Interviewer: The target is AGR131Wp from Eremothecium: MPGTVRLRAPAPKYPPRFSPRSPTPPHMDPPTALQYKLQLLLHINTLLIVRSAMMRPGHPQLDGLPPDQLEDLLRQYIRRVHSNLQCISAINQGNPRARPQIMDPPPLPPPLQHPQQDILPKLYVLLAKLFDVS

The starting binder is: QNESSDILSELTEIFEDAINGGDFEEFFEKLAKLLRKNAKKVAKMQAEEEEDEGDDDDEAVIYAFQFRRFFEFLARVLSGDGDDPIDYLESL

Modelled complex:
């Protein structure tokens, strides 16, 4: 029976880029699903923090937003990063059923008001599919 | 013990302080300091995982690589390197 799982091509030097347009792989074994969850949570957190850094006072890309609106956006992004970090920590501590507490995407900042081109909502759709929220 | 777990714990505390009414300027300063402080440790973690040829555990290698990439990108963005970090990340 030629069932050895080690006949695959050599692993790439870097893991493949996580594609938000790909459907969730069906029939994925639990350790692989857990790694995709960690990869997705870290990727979402990278985007959330990059956008959070743009919301700092004096950052030129968000000129024209009232300071209280920037502060509200920033807090919504920070809450989501924290939610994801707690899930990552729980998974790393051996809880494979851990889920992020917040699973909806944050509001778009004004420079990204092209919803068809925004990757974050697409990543949150994938997050829901990986964590099977419904 | 597990160095990535310690770094995650410190990172989580910085975000929790900001959620609980912390100053955002202090938050970004603490975040940048944490990333710089641990950059060498994170780079070493990835290299040690890749040198373990006797263990073909793709999950450990994938996590270490993604954690290092997350850390290095955030350090670069918070330092102000790059012209437009949103466009750069959206292109990935």
């Amino acid at each position: 029976m030629p069932g050895t799982v080690r006949l695959r091509a050599p692993a790439p030097k870097y893991p493949p880029r996580f594609s938000p347009r790909s459907p969730t792989p069906p029939h994925m074994d639990p350790p692989t699903a857990l790694q995709y969850k960690l990869q997705l949570l870290l990727h979402i957190n990278t985007l959330l923090i990059v956008r959070s850094a743009m919301m700092r006072p004096g950052h030129p890309q968000l000129d024209g937003l009232p300071p209280d609106q920037l502060e509200d956006l920033l807090r919504q992004y920070i809450r989501r990063v924290h939610s994801n970090l707690q899930c990552i920590s729980a998974i790393n501590q051996g809880n494979p059923r851990a889920r992020p507490q917040i699973m909806d995407p944050p509001p778009l900042p004004p420079p990204l008001q092209h919803p068809q081109q925004d990757i974050l909502p697409k990543l949150y759709v994938l997050l829901a599919k990986l964590f099977d929220v419904s | 013990q597990n160095e990535s777990s310690d770094i995650l714990s410190e990172l989580t505390e910085i975000f929790e302080d900001a959620i609980n009414g912390g100053d955002f300027e202090e938050f970004f300063e603490k975040l940048a300091k944490l990333l710089r402080k641990n950059a060498k440790k994170v780079a070493k973690m990835q290299a040690e995982e890749e040198e373990d040829e006797g263990d073909d555990d793709d999950e450990a290698v994938i996590y270490a690589f993604q954690f290092r990439r997350f850390f290095e990108f955030l350090a670069r963005v918070l330092s102000g390197d790059g012209d437009d970090p949103i466009d750069y990340l959206e292109s990935l």

Designer: Every structure and binding effect here is computed, not measured.

Interviewer: What does F15Y+E16D+E59M+L92K do to the binder?

Designer: It is predicted to destabilize the complex greatly, leaving no reliable pose. Binder F15 sits among target I49, I78, V81, H82 and L85, a mostly nonpolar pocket that may not accept tyrosine's hydroxyl, though any of the mutations could contribute.

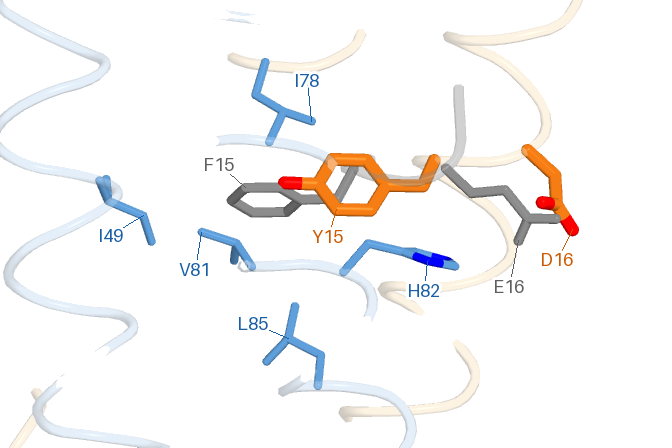
F15Y+E16D on the earlier pose, with old side chains gray, new ones orange, and target I49, I78, V81, H82 and L85 blue. Throughout, dashed lines are the polar contacts of just the one model drawn; only those that persist from model to model count as bonds in the text.

Interviewer: And E59H+F67L?

Designer: It comes out ahead in the prediction and becomes the running best. The pose shifts, binder loop position 59 leaves target P31 and Q35, and position 67 stops grazing target L42. These losses don't explain the gain.

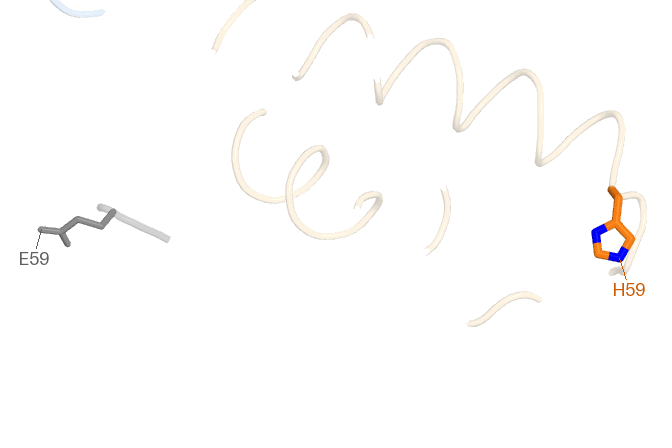
E59H, with the old binder laid onto the new pose.

Interviewer: What about A32E+Q66R?

Designer: Predicted stability is about the same, so neither is kept. Neither position holds the target before or after, although a shifted pose brings binder A64 against target V50 and binder F71 against target T46.

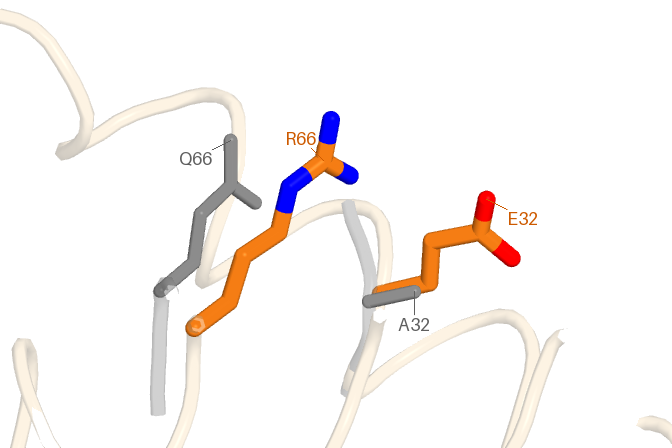
A32E+Q66R in close-up.

Interviewer: How does E25S+Y63R fare?

Designer: It is predicted to stabilize the complex, and both mutations carry forward. Binder Y63 had no lasting contact in the running best, whereas arginine lies against target L38, perhaps using its nonpolar stem. Position 25 stays off the interface, but the pose shifts, so credit is uncertain.

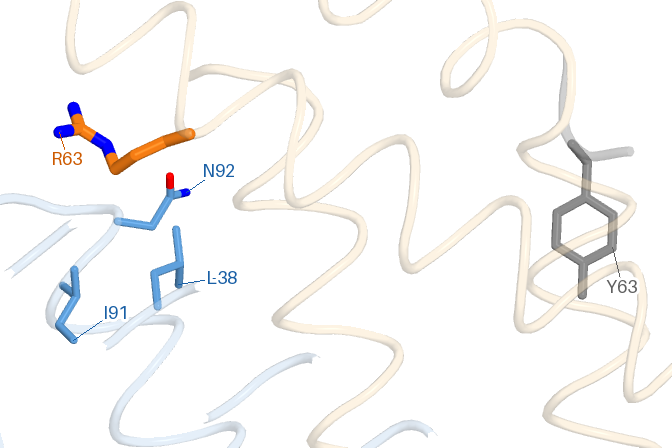
Y63R on the new pose, with target L38, I91 and N92.

Interviewer: And F27D+L67W+F73L+L92A?

Designer: That falls far behind, with no dependable placement. Binder F27 had covered target I78, L67 met target L42, and F73 met target T46 and V50. A charge beside isoleucine or a crowding tryptophan could spoil this nonpolar packing.

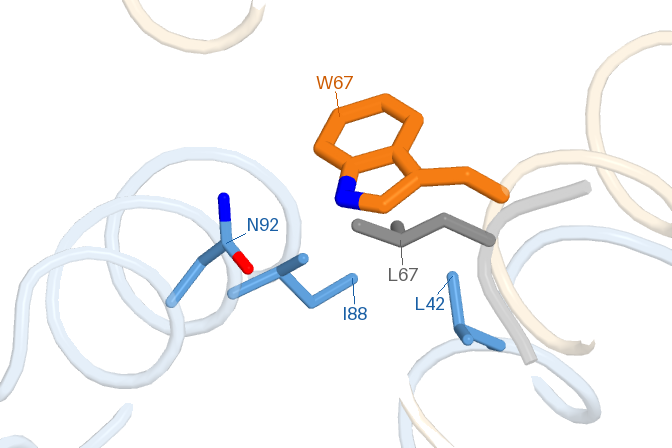
L67W on the earlier pose, with target L42, I88 and N92.

Interviewer: What happens with S4Q+R63V?

Designer: It comes out behind in the prediction. Valine keeps target L38 and adds N92, while position 4 still only brushes N92. The cost may lie in the shifted pose, where binder H59 loses target P31 and Q35, and binder L67 loses target L42.

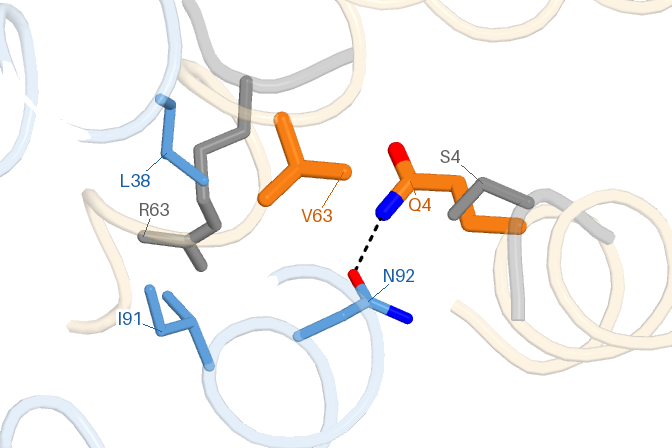
S4Q+R63V with target L38, I91 and N92.

Interviewer: And L8M+F28V+I86L+L89Q?

Designer: The prediction is strong destabilization, without a trustworthy pose. Binder F28 had spanned target S52, A53, R56 and L74, probably beyond valine's reach. Glutamine also puts a polar group where binder L89 met target V50 and R51.

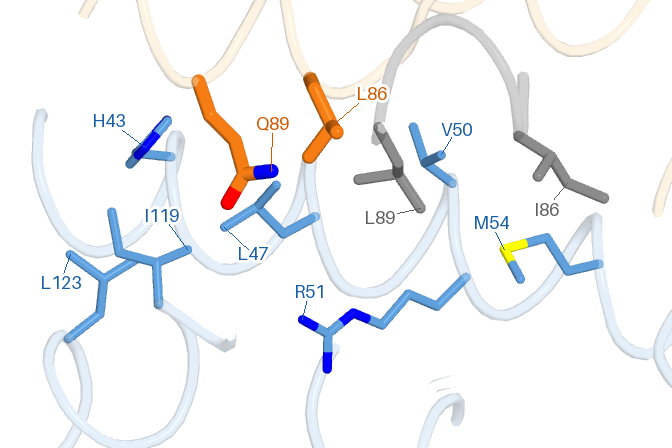
I86L+L89Q on the earlier pose, with target L47, V50, R51 and M54.

Interviewer: What about F15Q+R63H?

Designer: It lands far behind and cannot be placed reliably. Glutamine plausibly suits the greasy pocket around target I49, V81 and L85 poorly, though replacing binder R63 beside target L38 may also matter.

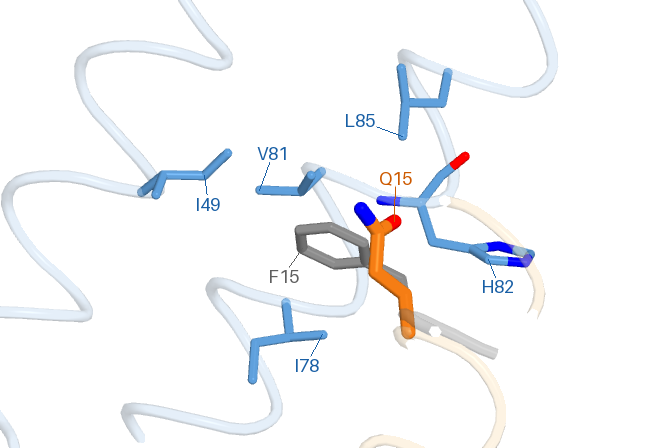
F15Q with target I49, I78, V81, H82 and L85.

Interviewer: How does I19W+H59Y do?

Designer: It comes out level and is not kept. Tyrosine reaches target A11 and T32, hydrogen bonding to T32 instead of Q35. Tryptophan retains target R79 but loses I78, H82 and a backbone hydrogen bond to R75. Gains and losses may cancel.

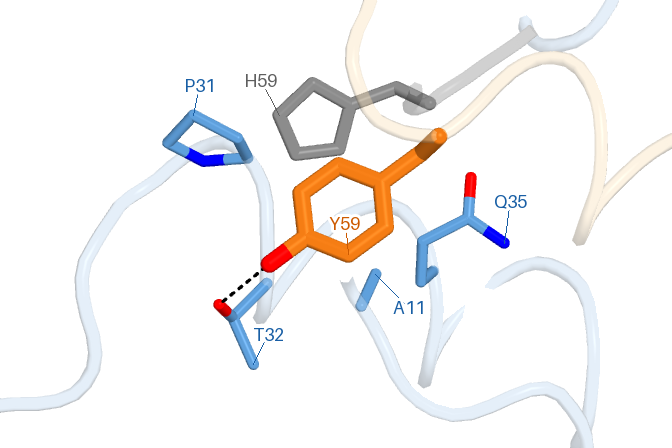
H59Y with target A11, P31, T32 and Q35.

Interviewer: And L89W+L92F?

Designer: Predicted stability hardly changes, so the running best stands. Phenylalanine at the binder's end rests on target L47, which leucine only grazed, while tryptophan keeps target V50 but loses R51. The extra bulk brings no evident benefit.

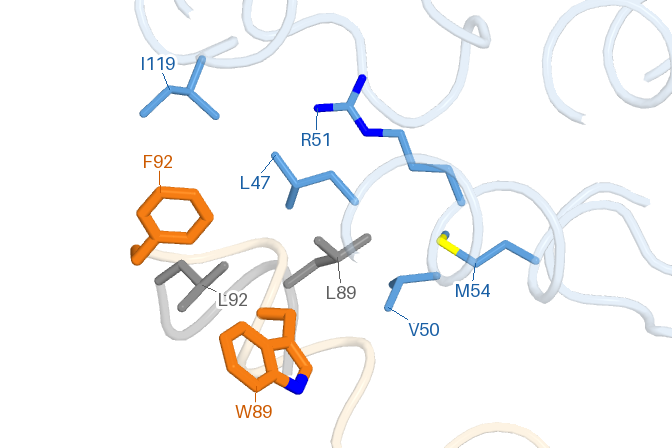
L89W+L92F with target L47, V50 and R51.

Interviewer: What does F15Y+E16R+F24W+Q66E do?

Designer: It is predicted to destabilize the complex severely, and no clear pose emerges. Binder F24 had nestled against target E71, L74, R75 and I78, and binder E16 against target H82. Enlarging both phenylalanines may crowd their shared patch around target I78.

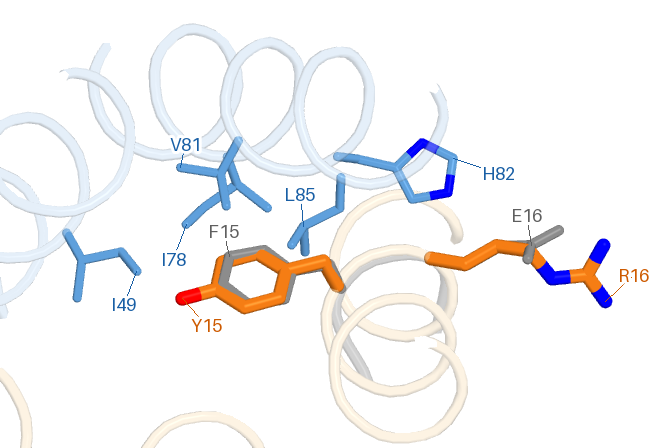
F15Y+E16R with target I49, I78, V81, H82 and L85.

Interviewer: And F24N+R63W+L67Y+F73Y?

Designer: This variant comes out far behind, in a different pose. Small, polar asparagine keeps only target L74 from the patch the ring covered. Binder positions 63 and 73 disengage, and position 67 moves from target L42 to I49. Lost nonpolar packing is a likely cause.

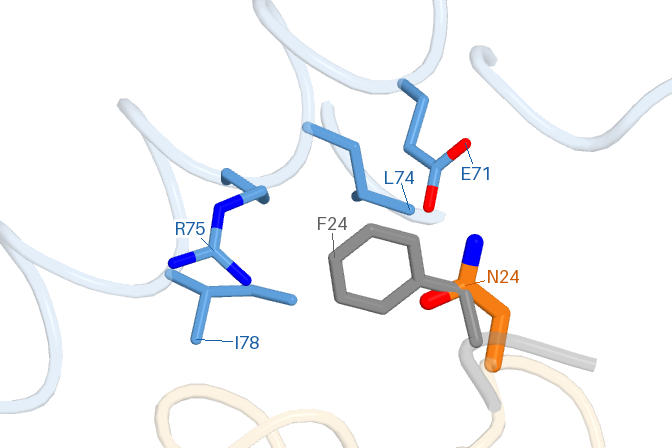
F24N with target E71, L74, R75 and I78.

Interviewer: What about L11W+F28H+L67V+P85F?

Designer: It is predicted to destabilize the complex. Histidine keeps target A53 and R56 and hydrogen bonds to the S52 backbone, but loses L74. As the pose shifts, binder position 11 trades target L85 for I49, and valine misses target L42. The new bond apparently cannot compensate.

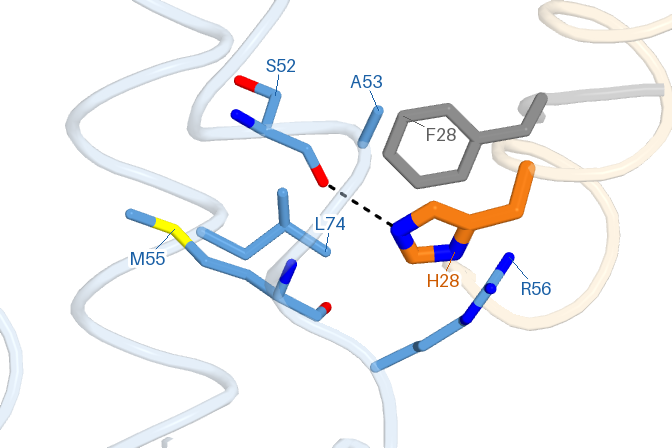
F28H with target S52, A53, R56 and L74.

Interviewer: And N2Q+L92W?

Designer: The prediction is roughly a tie, and neither carries forward. Tryptophan spreads over target H43, T46 and L47, while position 2 loses a faint touch on target N92. Added contact at a possibly mobile chain end may be worth little.

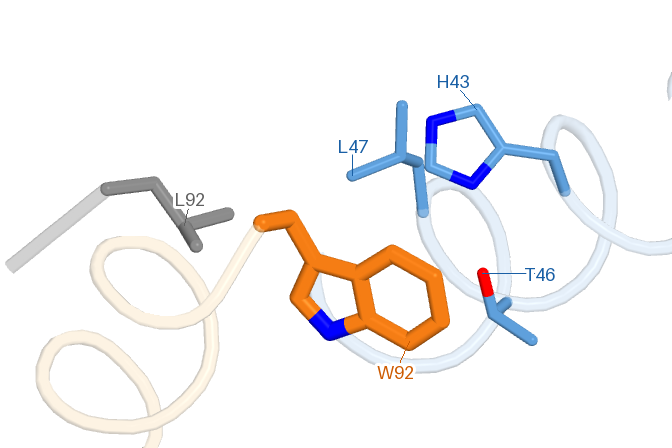
L92W on the new pose, with target H43, T46 and L47.

Interviewer: How does F24Y+L74K fare?

Designer: It falls far behind, with no credible pose. Binder L74 had rested on target I49, where lysine would probably bury a charge. Tyrosine adds a hydroxyl near target L74 and I78, and the two effects cannot be separated.

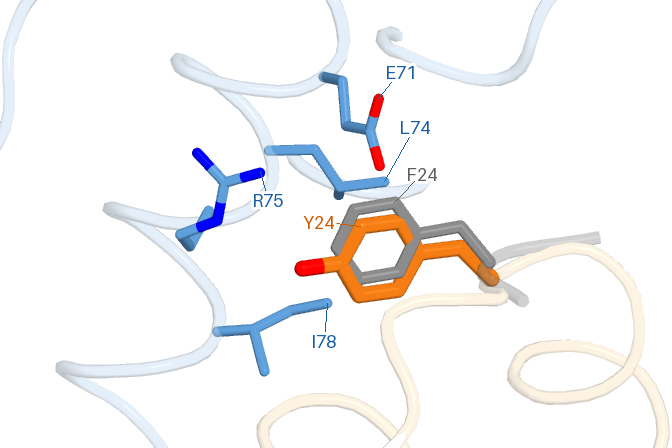
F24Y with target E71, L74, R75 and I78.

Interviewer: And F15W+L67I?

Designer: A large destabilization is predicted, and the pose is unresolved. Both side chains remain hydrophobic, which suggests shape matters: tryptophan may overfill the pocket between target I49 and L85, or isoleucine's branching may fit poorly against target L42.

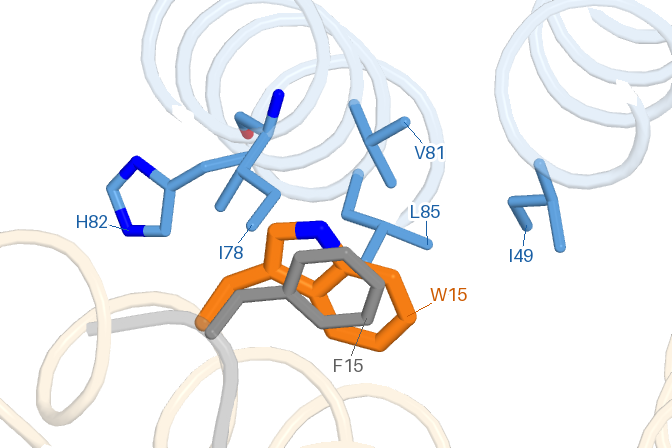
F15W with target I49, I78, V81, H82 and L85.

Interviewer: What about S5A+F27M+L78F+G82V?

Designer: It is predicted to stabilize the complex and becomes the running best. Methionine preserves the nonpolar contact with target I78, and binder F78 newly reaches target A53. Alanine gives up a hydrogen bond to target N92, and binder V82 makes no lasting contact. In the shifted pose, binder H59 releases target P31 and Q35, while the binder's V61 backbone hydrogen bonds to target Q35 and N92. No single mutation can claim the gain.

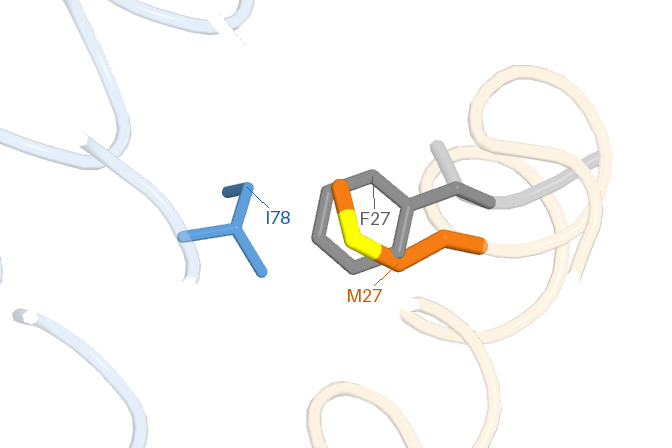
F27M with target I78.

Interviewer: And L8P+F70Y+I86V+S91M?

Designer: It comes out far behind in the prediction. Proline loses target I88 and N92 and may distort the binder's first helix. Tyrosine hydrogen bonds to the target's H43 backbone but leaves N45 and I49, while valine loses target R51 and M54. Binder V61's backbone bonds also disappear.

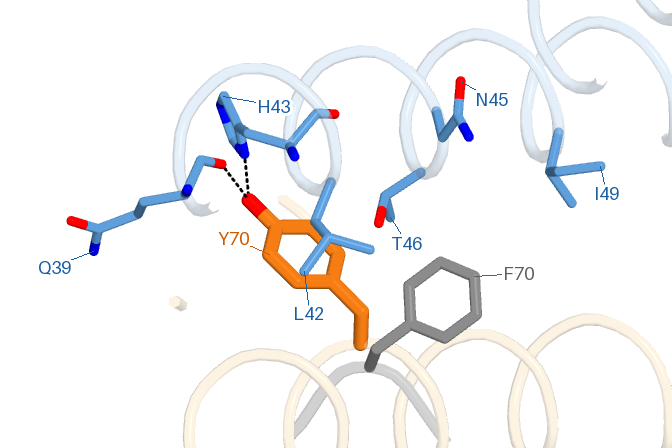
F70Y with target L42, H43, N45, T46 and I49.

Interviewer: What does F15V+I19H+F28S+L74V do?

Designer: It is predicted to destabilize the complex greatly. Binder V15 no longer reaches target I49 or I78, H19 loses target I78 and the backbone bond to R75, and binder S28 disengages. Binder V74 still meets target I49, but the smaller side chains probably leave the interface underfilled.

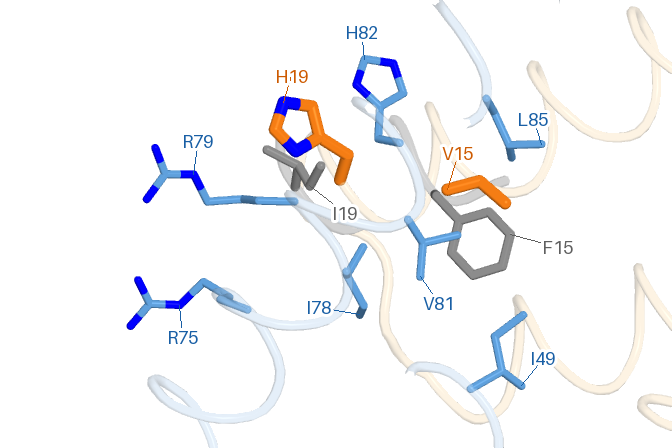
F15V+I19H with target I49, R75, I78, R79, V81, H82 and L85.

Interviewer: Which design is best overall?

Designer: The one carrying S5A+E25S+F27M+E59H+Y63R+F67L+L78F+G82V, which comes out far ahead of the start, with a confidently predicted interface: QNESADILSELTEIFEDAINGGDFSEMFEKLAKLLRKNAKKVAKMQAEEEEDEGDDDDHAVIRAFQLRRFFEFLARVFSGDVDDPIDYLESL

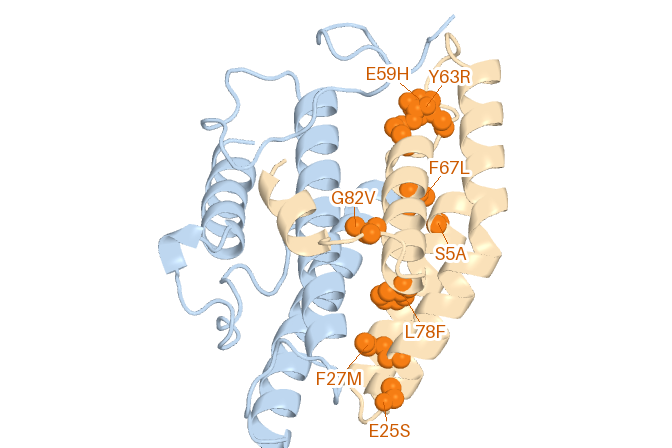
The final complex, with the target pale blue, the binder pale orange and the mutated side chains as orange spheres.

Interviewer: What does this target want from a binder?

Designer: The predictions favor closely fitted nonpolar side chains on its helices. That means phenylalanine at binder position 15 among target I49, I78, V81 and L85, at 24 against target L74 and I78, and at 28 against target A53 and R56. Every variant replacing one of these fell behind, though always with other mutations present.

Around them, binder L8, L11 and I19 cover the target's stretch from I78 to N92. Binder F70, F73, L74 and F78 follow target L42 through A53, and binder I86 and L89 surround target V50. Position 27 accepts phenylalanine or methionine. In the binder's loop, the V61 and I62 backbones supply hydrogen bonds to target N92.

The predictions argue against shrinking or enlarging the central phenylalanines, putting charges or hydroxyls into the nonpolar contacts, or placing proline in the first helix. Larger aromatics at binder positions 19, 59, 89 and 92 appear tolerated, but bring no predicted gain.